Nanobody design against a carrier domain-containing protein

Target, a carrier domain-containing protein: MTDTDSTLRDILKDVLGLSAERVAAFDASTGLFGDLPELDSMAVAGLLTEIEDRLDIVIEDDEVDGELLETYGNLLAFLDSKVAA

Starting nanobody, numbered sequentially along the chain: QVQLVETGGGLVQPGGSLRLSCAASGFPFSRRAMGWARQVPGKGLEWVSYIDRKGRTGYQSSVKGRFTISRDNAKSTVYLQMNSLKPEDTAVYYCARFFLVPLGPGILVLIAYWGQGTQVTVSS

A model of the two together, with the target as the first chain:
């Protein structure tokens, strides 16, 4: 598990109030926005803000869309690319 | 620390005008979508207007044509010019960082964080 992957799981746990077991079960196909009832509009804003803070990255306005928020894998791949840059 | 400080609120007669200002600091302002939200008594926080980093704007239908949002990146400041004010515009107005998420045919407007607010009261 990469540092980014581990950090994202911690962020999801903290922001959404999920158990460690539930977050540990997430994989690339796990649905996020629209599939997790805990991840409503307010929670998405909090999630993105916490990601910027904890990963020390800038998420540009035109980088966030519904596809990015659709699955754990899409979000993780995006964050991996931001951290590597 | 992120700070958003709103000024320019007050008491105004119906039909009057106010200009709100928001001084931002502690984040890369020029790279963020910014905007204004308001809390009308008895309602939750609702977005009013946004402006993205390229200067493209959006407005709620109830204020379109009356309110104009602008930004000055050199001063890290967002403005809201409010004309033809109505009693229903009475609210606490908050400057906010927004996320603007394209979602299907529409856009999801997310209010990420906001300042302490400034009161606007439209009353005879």
């Amino acid at each position: 598990m990469t540092d980014t992957d581990s950090t994202l799981r911690d962020i999801l746990k903290d922001v959404l109030g999920l158990s460690a077991e539930r977050v540990a079960a997430f994989d690339a196909s796990t649905g996020l926005f629209g599939d997790l009832p805990e991840l409503d509009s307010m929670a998405v804003a909090g999630l993105l803000t916490e990601i910027e803070d904890r990963l020390d990255i800038v998420i540009e306005d035109d980088e966030v869309d519904g596809e990015l928020l659709e699955t754990y894998g899409n979000l993780l791949a995006f964050l991996d690319s931001k951290v590597a840059a | 620390q992120v700070q958003l400080v709103e000024t320019g609120g007050g008491l105004v007669q119906p039909g009057g005008s106010l200009r709100l200002s928001c001084a931002a600091s502690g984040f890369p302002f020029s790279r963020r979508a910014m905007g204004w939200a308001r809390q009308v008594p008895g309602k939750g926080l609702e977005w009013v207007s946004y402006i993205d980093r390229k200067g493209r704007t959006g407005y709620q239908s109830s204020v379109k044509g009356r309110f104009t949002i602008s930004r000055d990146n050199a001063k890290s400041t967002v403005y809201l010019q409010m004309n033809s004010l109505k009693p229903e515009d009475t609210a606490v107005y908050y400057c906010a960082r927004f996320f603007l998420v394209p979602l299907g045919p529409g856009i999801l407007v997310l209010i990420a964080y906001w300042g302490q607010g400034t009161q606007v009261t439209v009353s005879s």

All structures and binding outcomes here are predicted, and none is measured.

Round 1 makes the change L110D in the binder's CDR3, and predicted affinity drops sharply. The leucine rests against S41 and V44 on a target helix, whereas the aspartate variant cannot be placed reliably. Putting a charge against this partly nonpolar surface is probably costly. The starting sequence remains the working design.

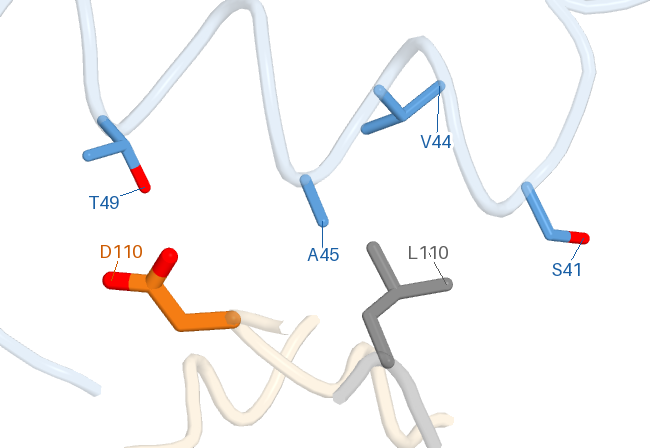
L110D overlaid on the earlier pose, with the old side chain gray, the new one orange and target S41, V44, A45 and T49 blue. Only one of the repeated predictions is pictured each time, with dashes for its possible hydrogen bonds; the text follows the consensus of the predictions, so the two can differ.

Round 2 tries F99D+I111N in CDR3, which underperforms badly in silico. Binder F99 lies against target L48, and binder I111 only grazes target A45. With both made polar, no convincing complex forms. Losing the aromatic contact is a plausible cause, although the two effects cannot be separated. Neither change is kept.

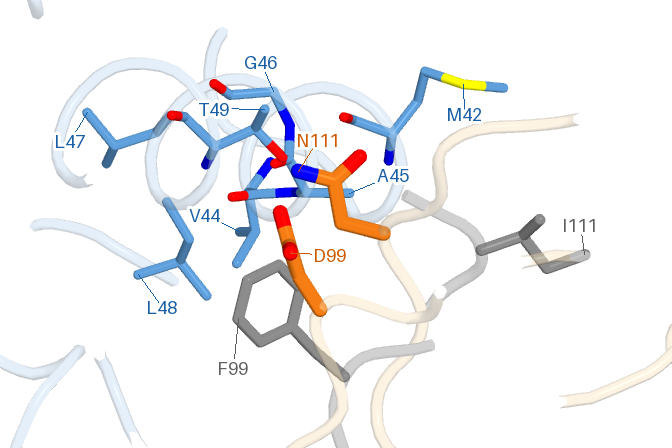
F99D+I111N overlaid on the earlier pose, near target A45, L48 and T49.

In round 3, L108N in CDR3 is predicted to diminish binding greatly. The leucine meets the ring of target F33, a hydrophobic pairing that a polar amide would reproduce poorly. The variant has no dependable binding orientation, and L108 stays.

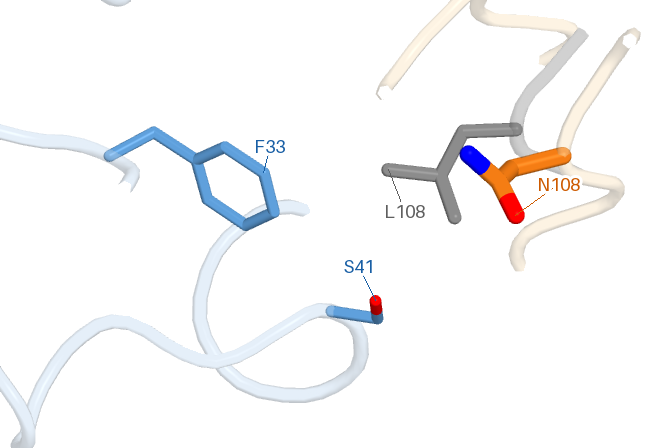
L108N beside target F33 and S41.

Round 4 tests L108Y, and predicted affinity falls steeply. Tyrosine could in principle stack with target F33, yet the binder's placement becomes uncertain. Together with the asparagine result, this suggests that the spot suits leucine's size and aliphatic character. The working design is unchanged.

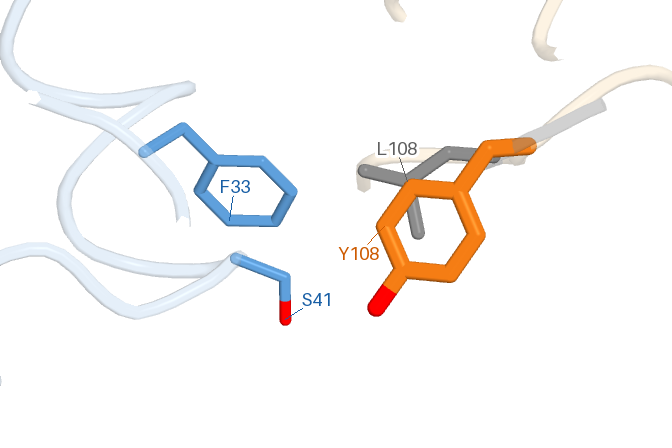
L108Y with target F33 and S41.

Round 5 introduces P102R in CDR3, leaving predicted affinity about level. The proline's packing against target D65 goes, but the backbone hydrogen bond to target G66 survives, which may explain the tolerance. At target D61, binder A33 trades a backbone hydrogen bond for packing, and binder R53 adds packing and a salt bridge. The change is not adopted.

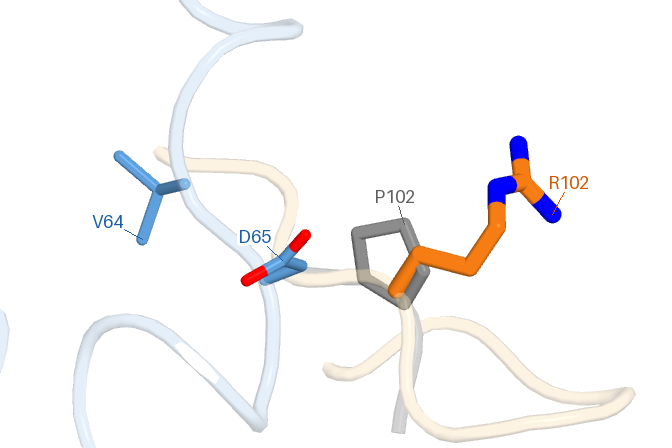
P102R next to target V64 and D65.

Round 6, Y113L in CDR3, performs about the same in silico. Leucine leans on target T49 just as tyrosine does, so this contact appears to need neither the ring nor its hydroxyl. The working design keeps Y113.

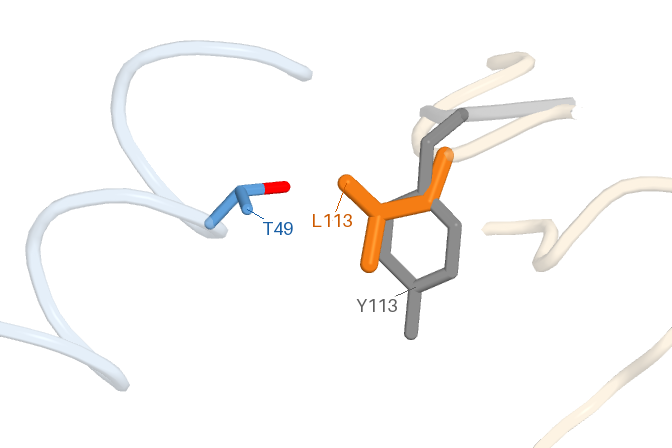
Y113L with target T49.

Round 7 combines D52T+F99W, in CDR2 and CDR3, and is predicted to boost binding. Where phenylalanine packs only against target L48, tryptophan spans target A45, L48, E52, I59 and V64 and hydrogen-bonds to target T49. The larger indole, with its NH donor, seems to fill the space between the target's helix and loop. Binder position 52 only brushes target D61 before and after, though removing its negative charge may ease repulsion. Binder R31 also gains packing with target E60, as do binder A33 and R53 with target D61. Neither change is tested alone, and both enter the working design.

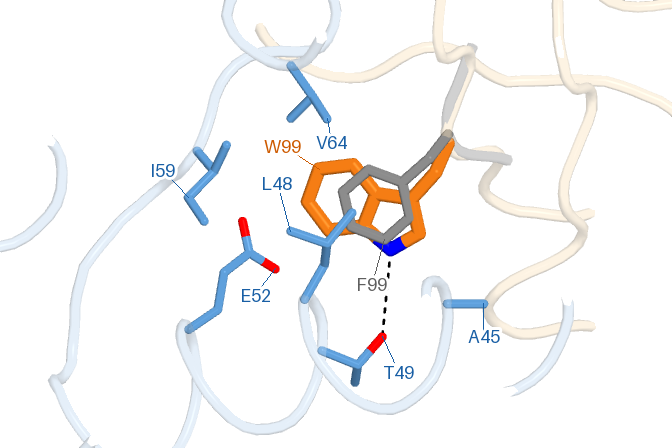
F99W among target A45, L48, T49, E52, I59 and V64.

Round 8 applies P28G+R53L, in CDR1 and CDR2, with little effect on predicted affinity. Glycine gives up a marginal contact with target V58. Leucine loses the arginine's salt bridges to target E60, D61 and D62, but retains the packing and backbone hydrogen bond to D61. Binder R31 and A33 also lose some packing. The salt bridges seem to bring little net benefit, unless the glycine offsets their loss. The pair is set aside.

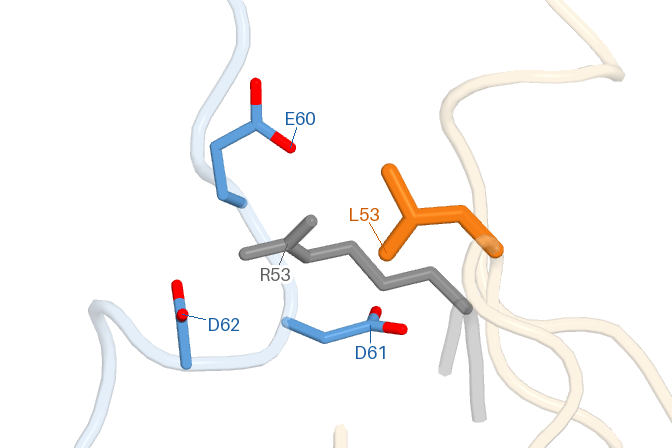
R53L beside target E60, D61 and D62.

In round 9, R31S+K54H, in CDR1 and CDR2, underperforms in silico. Binder R31 lies against target V58 and E60 and forms a salt bridge with E60, while binder K54 pairs with target D62. Serine and histidine only skim this acidic loop, and binder A33 and R53 each lose a contact with target D61. These losses apparently outweigh any relief from removing the arginine's charge near target K82. Both basic residues stay.

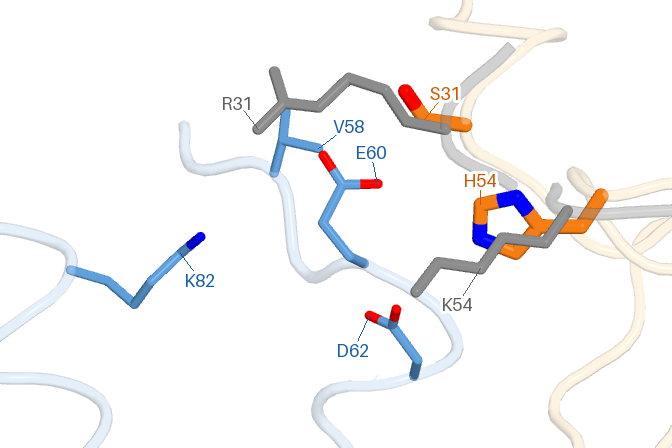
R31S+K54H with target V58, E60, D62 and K82.

Round 10 makes V101I+P102F in CDR3, and predicted affinity decreases. Isoleucine keeps the valine's contacts with target V64 and D65 and also reaches target L69. Phenylalanine preserves the backbone bond to target G66 but loses the packing against target D65, and binder L103 comes away from target F33. The bulkier pair may seat the loop less well, though either change could be responsible. Both are dropped.

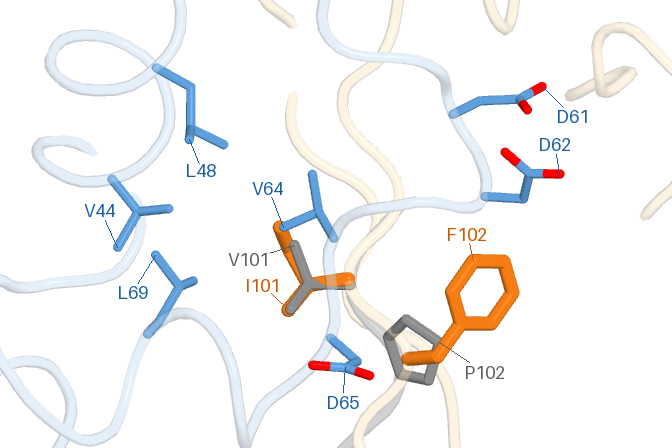
V101I+P102F near target V64, D65 and L69.

Round 11 brings T52Y+L108S, which is predicted to diminish binding. The tyrosine settles against target D61, but the serine loses the leucine's hold on target F33 and S41. Binder P102 and L103 gain contacts with target V64 and V44, respectively, while binder R31, A33 and R53 lose packing along the acidic loop. A cost from losing L108 would match rounds 3 and 4, although the tyrosine may contribute. The working design stands.

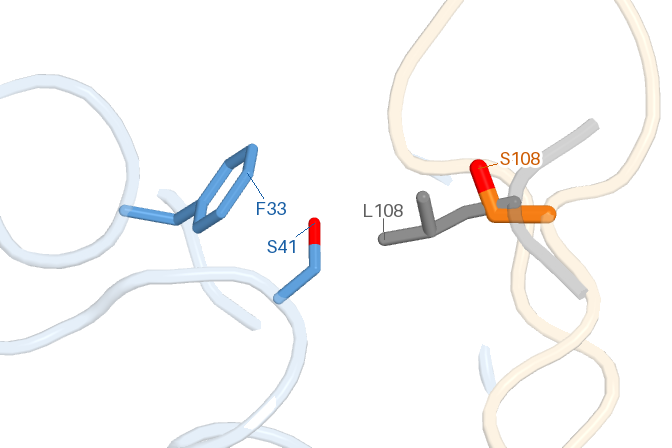
L108S beside target F33 and S41.

With L100N in CDR3, round 12 sees a large decrease in predicted affinity. The leucine makes only glancing contact with target D61 and V64, so direct contacts do not explain why the variant lacks a reliable pose. It may support the loop's shape, and it is retained.

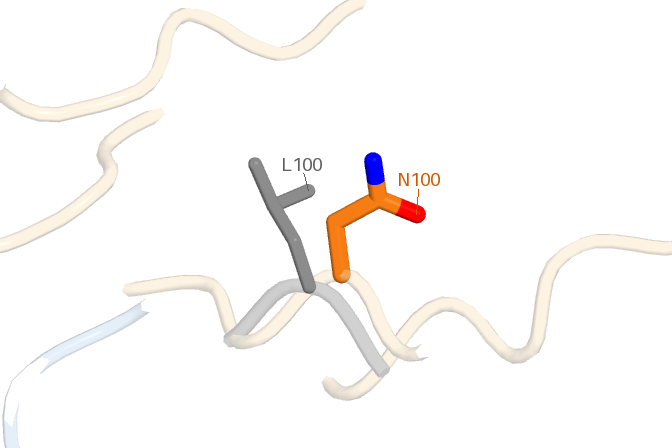
L100N, with no target residue near enough to draw.

Round 13 tests W99L, which underperforms by a wide margin in silico. The tryptophan links the target helix around L48 to target loop residues I59 and V64, and with leucine no trustworthy complex emerges. Hydrophobicity alone seems insufficient here, since leucine lacks the broad aromatic face and cannot hydrogen-bond to target T49 through its side chain. W99 stays.

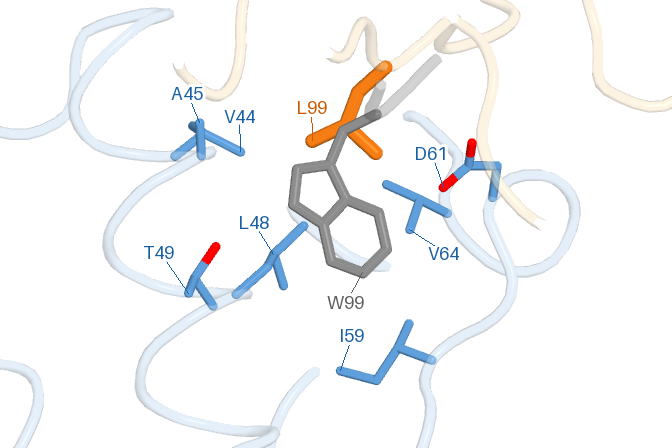
W99L among target A45, L48, T49, I59 and V64.

Round 14 makes R53S in CDR2, and predicted affinity increases. The salt bridges to target E60, D61 and D62 disappear, along with the packing against D61. Serine keeps the backbone hydrogen bond to target D61 and adds another hydrogen bond to it. A short polar group may be cheaper to hold in place than a long, flexible arginine, and it offers a bond that the leucine of round 8 cannot. S53 joins the working design.

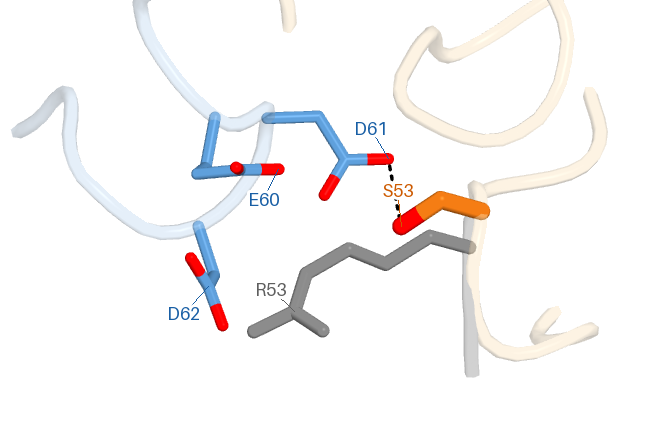
R53S with target E60, D61 and D62.

Round 15, S53H+I111W, is predicted to weaken binding severely. Beforehand, the serine hydrogen-bonds to target D61 and the isoleucine sits at the edge of target A45. Afterwards, the binder has no well-defined position. Both replacements are larger, so crowding at either site is possible. Neither is carried forward.

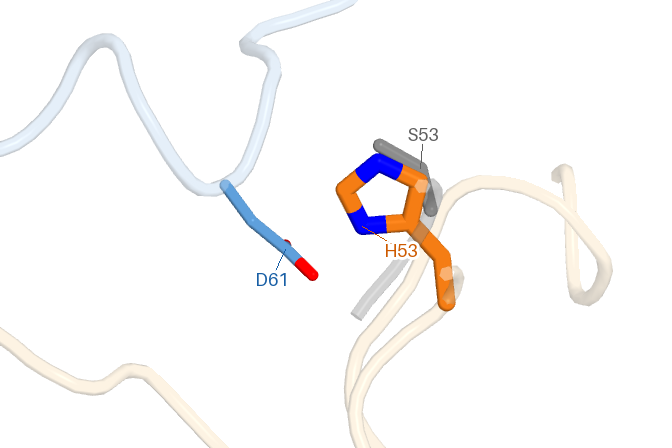
S53H next to target D61.

In round 16, F98Y in CDR3 underperforms in silico. Neither ring has a lasting contact with the target, so the interface offers no explanation. The added hydroxyl might disturb packing within the nanobody. F98 is kept.

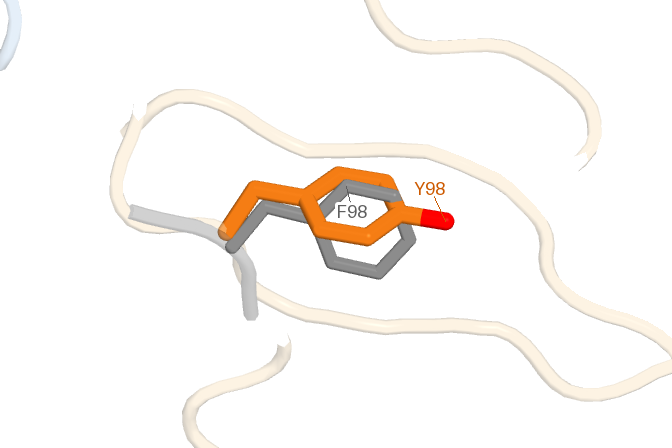
F98Y, with no target residue close enough to show.

Round 17 pairs P102R+V109P in CDR3 and outperforms the working design in silico. The arginine keeps the packing against target D65 and the backbone bond to target G66, and adds a backbone-to-backbone bond with target V64. Binder position 109 has no persistent target contact in either form, and binder L108 loses its packing with target F33. Because P102R alone is neutral in round 5, the new proline may help by shaping the loop, but the surrounding sequence has since changed and the credit remains uncertain. Both changes are carried forward.

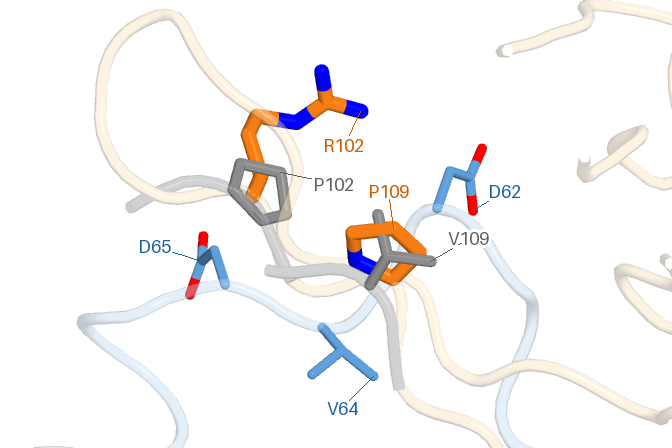
P102R+V109P with target D62, V64 and D65.

Round 18 tries R31K+W99K, and predicted affinity plunges. The variant cannot be positioned with confidence. Lysine could plausibly preserve the salt bridge from binder position 31 to target E60. At binder position 99, however, it replaces a broad ring with a charged chain among target A45, L48, I59 and V64. Round 13 makes this the likelier cause, and both changes are discarded.

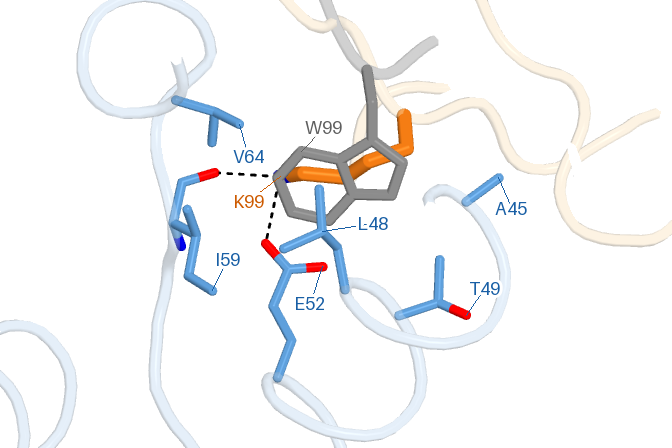
W99K among target A45, L48, T49, E52, I59 and V64.

Round 19 introduces R102W, and predicted binding is essentially unchanged. The backbone bond to target V64 persists. Contacts with target D65 and G66 give way to packing against target D62 and a hydrogen bond to the backbone of target D61. The exchange appears roughly even, and R102 remains.

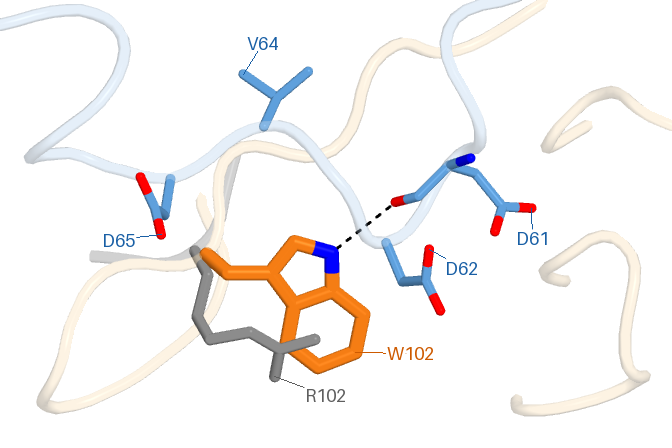
R102W beside target D61, D62, V64 and D65.

The best design carries D52T+R53S+F99W+P102R+V109P. It far outperforms the starting nanobody in silico, and its interface is predicted with confidence.

Final sequence: QVQLVETGGGLVQPGGSLRLSCAASGFPFSRRAMGWARQVPGKGLEWVSYITSKGRTGYQSSVKGRFTISRDNAKSTVYLQMNSLKPEDTAVYYCARFWLVRLGPGILPLIAYWGQGTQVTVSS

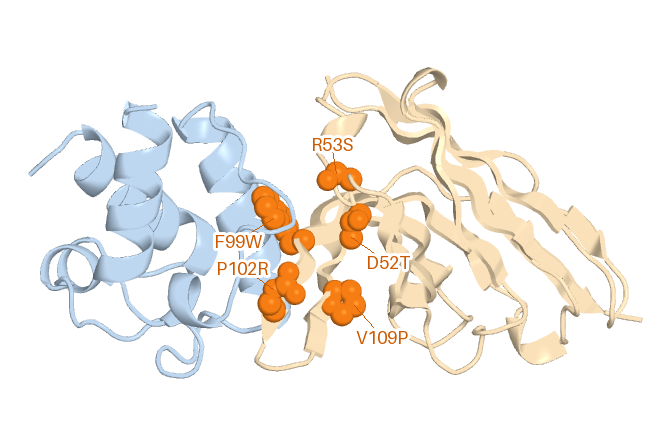
The whole final complex, with the target pale blue, the binder pale orange and the side chains that differ from the start as orange spheres.

The predictions favor a large aromatic residue at binder position 99. Tryptophan there contacts target A45, L48, T49, E52, I59 and V64, and hydrogen-bonds to T49 and the backbone of A45. Nonpolar side chains extend the interface, with binder L110 against target S41 and V44, and binder V101 against target V64, D65 and L69. Either tyrosine or leucine serves at binder position 113, opposite target T49. Binder position 102 bonds to the target loop through its backbone and accepts several side chains, with the best result coming from arginine alongside P109.

Around this core, the favored binder meets the target's acids with basic residues: R31 pairs with target E60, K54 with target D62, and R32 and R97, neither of which is varied, with target E52. Binder position 53 does better with a small serine that hydrogen-bonds to target D61 than with arginine, so more salt bridges do not necessarily mean higher predicted affinity.

The predictions argue against leucine or charged residues at binder position 99, aspartate at 110, and removing the positive charges at 31 and 54 together. They also disfavor the bulkier pairs V101I+P102F and S53H+I111W. Binder F98, L100 and L108 are best left alone: they make little direct contact in the final complex, yet every variant that makes one of them more polar underperforms in silico.